# Shaping a minibinder against a PTS lactose/cellobiose transporter subunit IIA

The target was subunit IIA of a PTS lactose/cellobiose transporter from Lachnospiraceae, part of a bacterial sugar uptake system. The site was a mostly helical surface mixing hydrophobic and charged side chains.

Target sequence: MEGLELICFNIISSVGMAKSSYVEAMRAAAKGDYEESAAKMKEGDGYYSKGHDAHLELLSNEANGAELNAGVILMHAEDQMMAAETVRLMAEENIKLYRKIQELEGR

Starting minibinder, 85 residues: MARVRRQVEELKRLQDELIEEHARRPSSRTLRRFVPSRERLELLAYRAVFSDEPGAPELARRIKAIMADGVARFGAPLEAAVRAS

A model of the two together, with the target as the first chain:
Amino acid sequence: MEGLELICFNIISSVGMAKSSYVEAMRAAAKGDYEESAAKMKEGDGYYSKGHDAHLELLSNEANGAELNAGVILMHAEDQMMAAETVRLMAEENIKLYRKIQELEGR
Amino acid sequence: MARVRRQVEELKRLQDELIEEHARRPSSRTLRRFVPSRERLELLAYRAVFSDEPGAPELARRIKAIMADGVARFGAPLEAAVRAS
Repeated sequence: MEGLELICFNIISSVGMAKSSYVEAMRAAAKGDYEESAAKMKEGDGYYSKGHDAHLELLSNEANGAELNAGVILMHAEDQMMAAETVRLMAEENIKLYRKIQELEGR
Repeated sequence: MARVRRQVEELKRLQDELIEEHARRPSSRTLRRFVPSRERLELLAYRAVFSDEPGAPELARRIKAIMADGVARFGAPLEAAVRAS
């Protein structure tokens, strides 16, 4: 199923870039650069949306009667989507913590 | 970062081999080997991003470049194989 593999590859790579952006956002916040942190969060959301849109295409094809043959690569792609969502959640909370630390230190 | 840098170079060599193999004979087998190699690079990038050691920012940029190049080079033969089927 070459078409399915291409879509899964695109999901995995797009949400992988999202995770990378969210990690960079946390590092920027750790350095006190909250403008860069916010920009990286927005960048990550853009990458995640691309992966999510590719996944919706798969679901739309199935709903229109196209056969969706599940395989290990599709399961992995969906796992990577969940991983990116989890990293985003942790990044949001991590950044809030750095803001509170900055406030307590009077910076 | 020396140990991380050596691992990065090993993974780049593996990716280059997989890209060349896939260009000759696109297959699910090479895809299933390429994807985990990219994800191992992701973890090394995270270690570099969070490191305060000298050279860590340059290494993080290098890993990001390797991953972007690999995705582009591996994806093109896969797209061609899908169109031909």

The binder lay against this surface with its second and third helices. Nothing was measured: every structure and outcome here came from computational prediction. Each variant was built on the best design so far, called the current lead, and compared with it.

## 1. L31->Q

Binder L31, in helix 2, rested against target E5 and F9. Changing it to glutamine was predicted to diminish binding. The variant had no reliable placement on the target, perhaps because a polar amide makes a poor partner for the F9 ring.

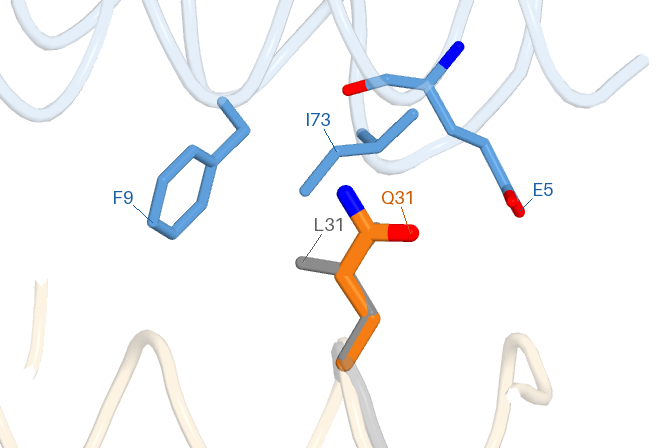
L31->Q overlaid on the earlier pose near target E5, F9 and I73, with the old side chain gray, the new one orange and target residues blue. In every panel, a dashed line is a polar contact in that particular model; only those that persist from model to model count as bonds in the text.

## 2. V35->N

One turn along, binder V35 touched target I12. With asparagine there, predicted affinity decreased. The complex could not be modelled with confidence; the likely cost was losing a hydrophobic match for isoleucine.

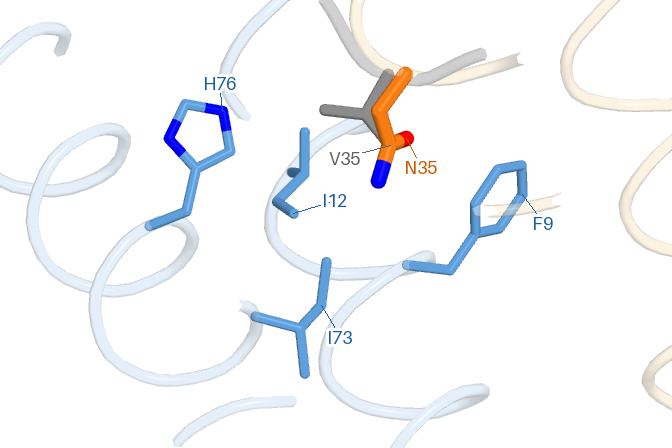
V35->N with target F9, I12, I73 and H76.

## 3. V82->T

Near the end of helix 3, binder V82 met target E2, G3 and L6. Threonine made a poorer predicted binder, with an uncertain pose. It resembles valine in shape but trades a methyl for a hydroxyl, which suggested that this spot needed nonpolar character.

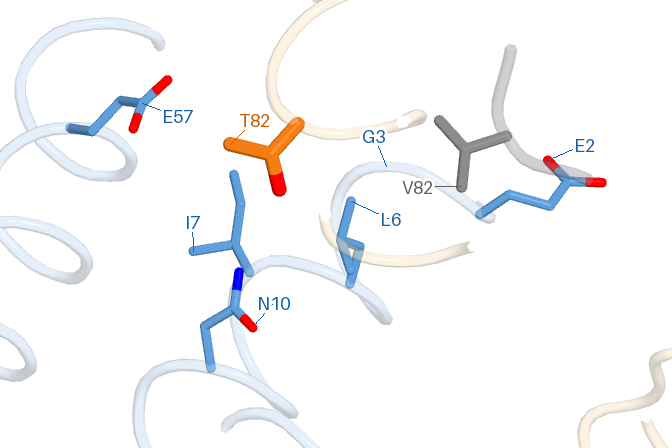
V82->T overlaid on the earlier pose, near target E2, G3 and L6.

## 4. F34->V and V71->N

Binder F34 in helix 2 and V71 in helix 3 both touched target F9, and V71 also reached S13. Shrinking the first and making the second polar was expected to hurt. No convincing pose emerged. Either change could have weakened the hydrophobic cover over F9.

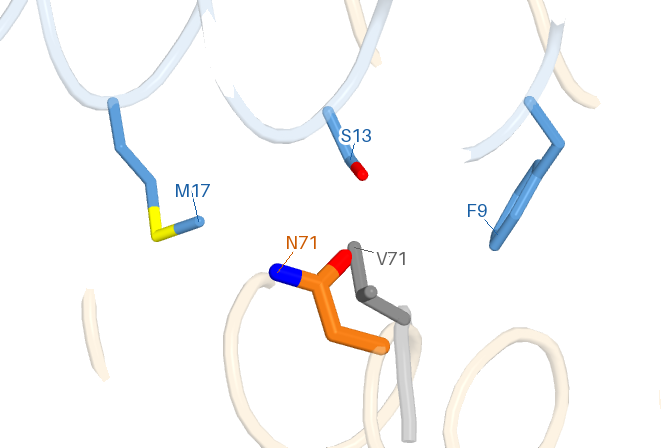
V71->N overlaid on the earlier pose, with target F9, S13 and M17.

## 5. V71->Y and L78->M

This variant changed two helix 3 residues: V71, beside target F9 and S13, and L78, against L6 and F9. Predicted affinity decreased, and the binder's position became uncertain. Tyrosine may have been too bulky, although the flexible methionine could also have been responsible.

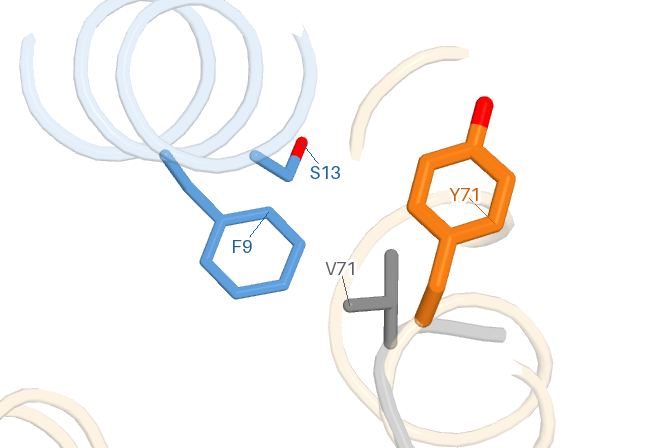
V71->Y overlaid on the earlier pose, beside target F9 and S13.

## 6. E39->R

In helix 2, binder E39 lay against target H76 and hydrogen-bonded to it. Reversing the charge was predicted to diminish binding. No dependable pose was found. Arginine cannot accept a hydrogen bond as glutamate does, which may have left the histidine without a partner.

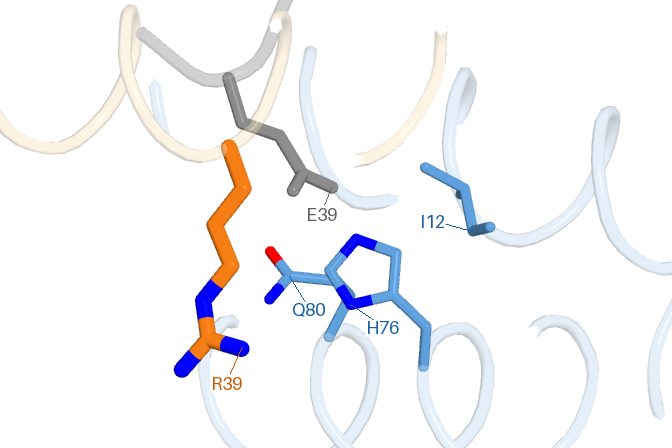
E39->R with target I12, H76 and Q80.

## 7. A45->H

Binder A45, in helix 2, had no consistent contact with the target. Histidine was predicted to boost binding greatly, and this variant became the current lead.

H45 sat against target S20 and E24 and hydrogen-bonded to both, apparently filling space that alanine could not reach. Nearby, binder E42 gained contact with target G16, V49 with E24, and S51 formed a backbone hydrogen bond to R27. At the far end, binder V82 lost target E2.

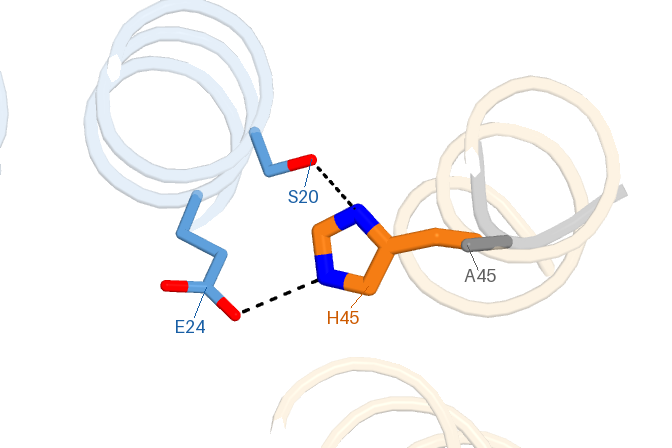
A45->H with target S20 and E24.

## 8. K64->H and E79->D

In the current lead, binder K64 of helix 3 touched target M17 and S20, hydrogen-bonded to S21 and formed salt bridges with E24 and E43, despite lying near the positive K40. Binder E79, on the same helix, touched target L6. Shortening both side chains was expected to hurt.

H64 kept only M17, and D79 scarcely reached L6. The hydrogen bonds from binder H45 to S20 and from S51 to R27 also disappeared. Losing lysine's reach and charge was a plausible cause, though the changes were not tested separately.

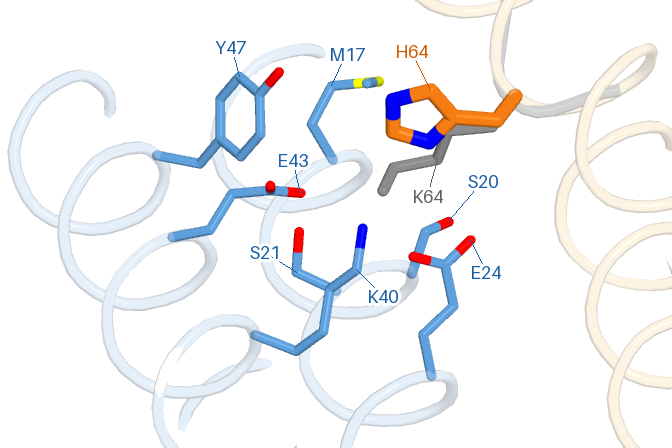
K64->H with target M17, S21, E24, K40 and E43.

## 9. V71->I and L78->F

Binder V71 contacted target F9 and S13, while L78 now lay against M1 and L6. With larger hydrophobic residues at both positions, predicted affinity increased, and the pair was carried forward.

I71 kept its partners and added M17, whereas F78 touched only L6 in this model. Binder H45 lost its bond to S20, and E79 its contact with L6. Fuller hydrophobic packing may explain the gain, but neither change could be credited alone.

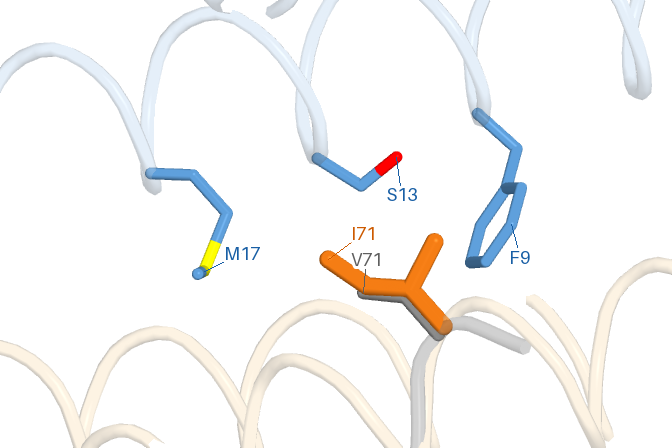
V71->I with target F9, S13 and M17.

## 10. H22->M and R38->Q

Binder H22, in helix 1, made no lasting target contact, and R38, in helix 2, touched target S13. The double variant was a better predicted binder and became the current lead.

M22 only grazed target M1, and Q38 had no stable partner, so their own contacts explained little. The benefit may have been indirect: binder P26 reached target M1, M67 met M17, and H45 recovered its hydrogen bond to S20.

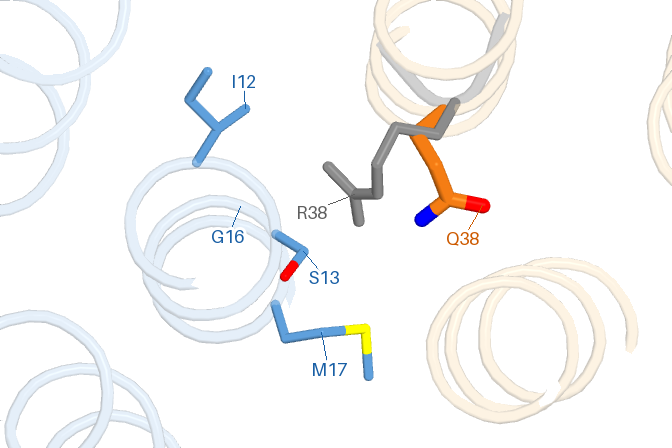
R38->Q with target I12, S13, G16 and M17.

## 11. F34->H and K64->R

Binder F34 leaned on target F9, and K64 held its polar network with S21, E24 and E43. Although the replacements kept a ring and a positive charge, predicted affinity decreased sharply.

H34 still touched F9. R64 formed hydrogen bonds to S20, S21 and the M17 backbone, but of the two salt bridges kept only E43. Binder P26 and F78 lost target M1, and L31 lost I73. The more polar ring, the missing E24 bridge or both could have been responsible.

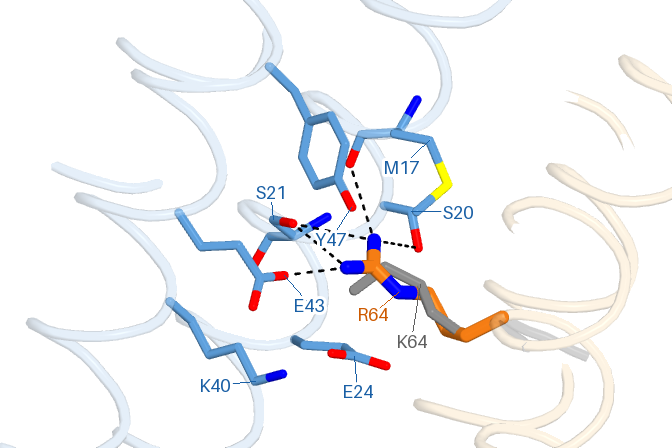
K64->R with target M17, S20, S21, E24, K40 and E43.

## 12. E42->R and Y46->V

In helix 2, binder E42 touched target G16 and formed a salt bridge with K19, while Y46 rested on V23. The changes left predicted affinity about the same and were not kept.

R42 touched G16 and K19, now pairing like charges, and V46 still reached V23. Binder H45 and K64 lost interactions with S20. The K19 bridge and the tyrosine ring seemed dispensable, unless one change offset the other.

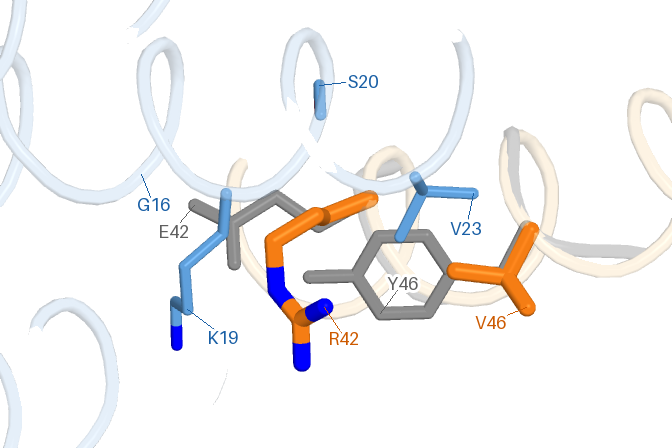
E42->R and Y46->V with target G16, K19, S20 and V23.

## 13. R25->S and V82->E

Binder R25 sat in a loop with no regular target contact, and V82 nestled against target M1, G3 and L6. This pair was expected to hurt.

Neither new residue held on to the target. Binder P26 also lost M1, L31 lost I73 and F78 lost E5. As with threonine earlier, a polar side chain at 82 probably suited the nonpolar patch poorly, though S25 may have contributed.

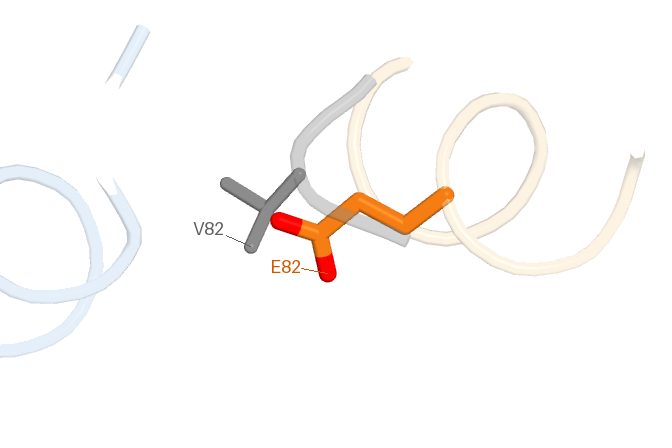
V82->E with the old binder overlaid on the new pose and no target residue close enough to draw.

## 14. H45->K and Y46->A

Binder H45 hydrogen-bonded to target S20 and E24, and its neighbour Y46 covered V23. The variant was a much poorer predicted binder and could not be placed reliably. Lysine may have failed to reproduce the ring's fit, alanine may have been too short for V23, or both.

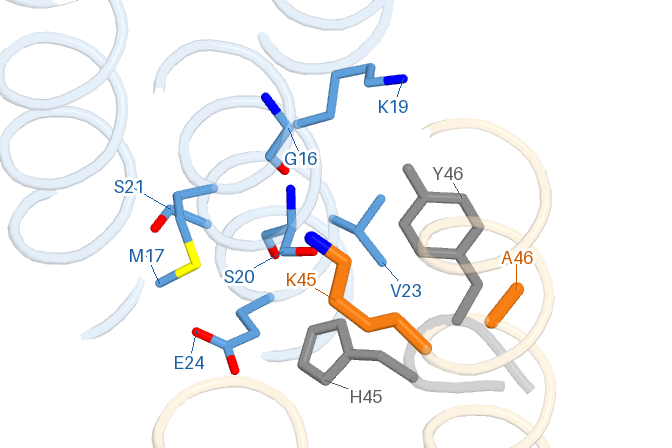
H45->K and Y46->A overlaid on the earlier pose, with target S20, V23 and E24.

## 15. L31->D and A68->V

Binder L31 now touched target E5, F9 and I73, while A68 in helix 3 just brushed M17. Together the changes were predicted to diminish binding severely.

V68 made firmer contact with M17, but D31 lost all its partners. Binder S28 lost its hydrogen bond to E5, and contacts with target M1 and S20 also slipped. Aspartate was the likelier culprit, placing a negative charge beside E5 and two hydrophobic residues, where glutamine had also fared poorly.

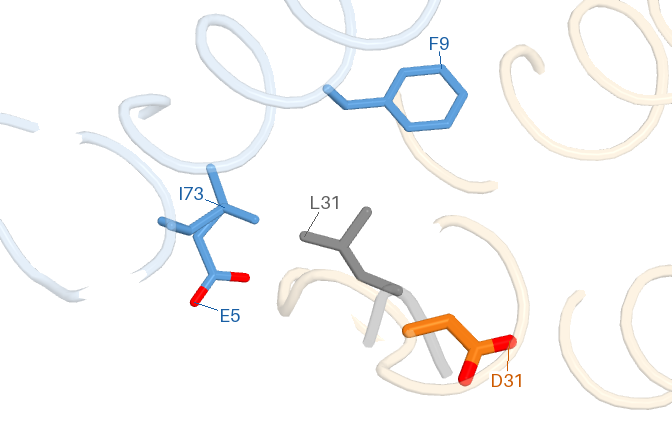
L31->D with target E5, F9 and I73.

## 16. E39->L

Binder E39 still lay against target H76 and hydrogen-bonded to it. With leucine, predicted affinity decreased. L39 preserved the touch but not the bond, and binder P26 lost target M1. Taken with the arginine variant, this suggested that H76 favored a hydrogen-bond acceptor.

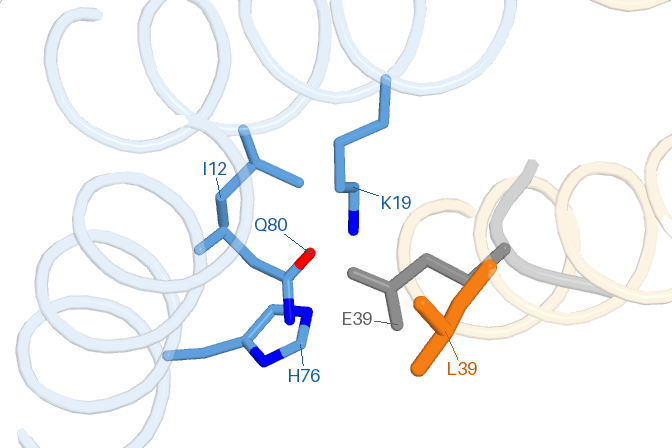
E39->L with target I12, K19, H76 and Q80.

## 17. F74->Y

Binder F74, in helix 3, sat against target F9. Adding a hydroxyl was expected neither to help nor to hurt appreciably, so the current lead stayed.

Y74 kept the ring contact, probably what mattered here. Binder S28 gained interactions with target E2 and E5, while P26 and F78 lost M1 and L31 lost I73.

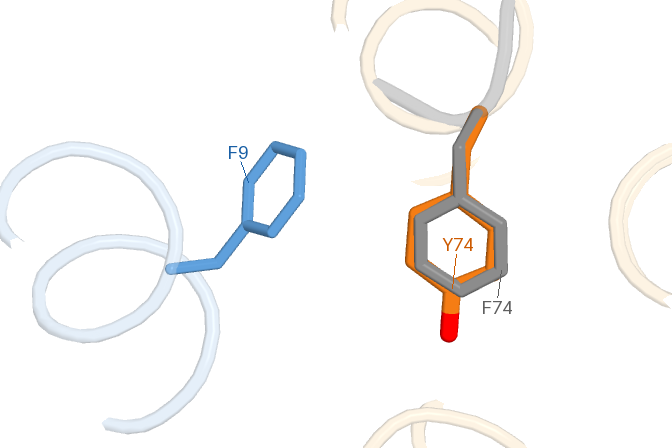
F74->Y with target F9.

## 18. L31->F and H45->Y

Binder L31 contacted target E5, F9 and I73, and H45 linked S20 and E24. Larger rings at both positions gave a far poorer predicted binder.

F31 kept all three partners, and Y45 lost only the hydrogen bond to S20, a bond absent even from one improved variant. Binder R32 gained I73 and F50 gained R27, but E42 lost G16, and V49 lost V23 and E24. The extra bulk may have shifted helix 2, though the contacts did not fully explain so large a drop.

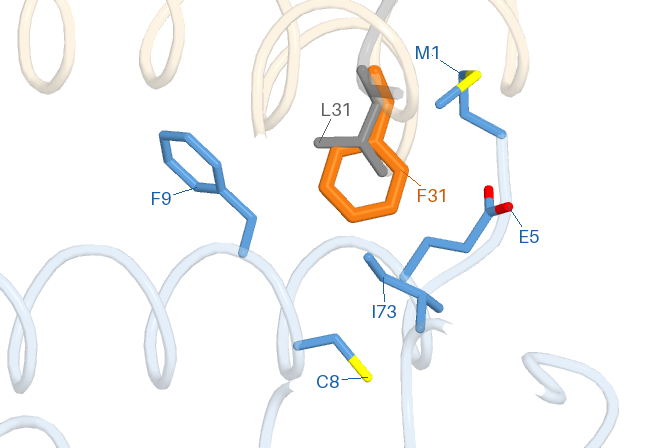
L31->F with target M1, E5, C8, F9 and I73.

## The best design

The best design was the lead from variant 10, carrying H22->M, R38->Q, A45->H, V71->I and L78->F. It was a far better predicted binder than the start, with a confidently modelled interface.

Final sequence: MARVRRQVEELKRLQDELIEEMARRPSSRTLRRFVPSQERLELLHYRAVFSDEPGAPELARRIKAIMADGIARFGAPFEAAVRAS

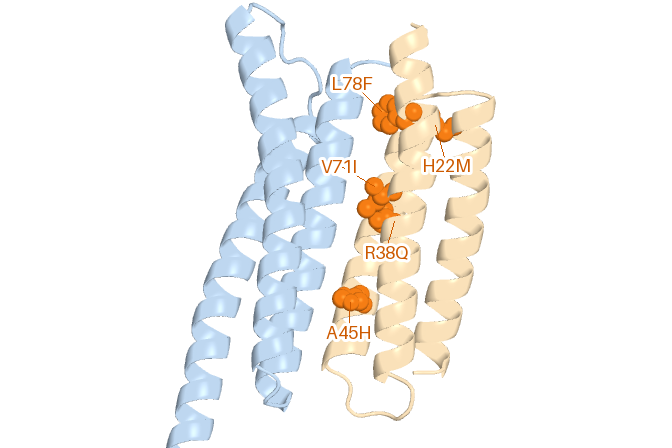
The final complex, with the target pale blue, the binder pale orange and side chains that differ from the start as orange spheres.

## What this target wants from a binder

The predictions favored hydrophobic cover over target M1, L6, F9, I12, M17 and I73, supplied by binder L31, F34, V35, I71, F74, F78 and V82. Tyrosine served equally well at 74. Single changes gave the clearest evidence for keeping 31, 35 and 82 nonpolar.

At the polar parts of the site, they favored histidine at binder 45 facing target S20 and E24, the one gain traced to a single change. They also favored glutamate at 39 for target H76 and, on evidence from paired changes, lysine at 64 spanning E24 and E43. Positions 42 and 46 looked more forgiving, at least with arginine and valine together.

The predictions argued against polar or charged residues in the hydrophobic patch and against removing the acceptor at 39. They also gave reason for caution with tyrosine at 45 or 71 and phenylalanine at 31, although each was tried only alongside another change.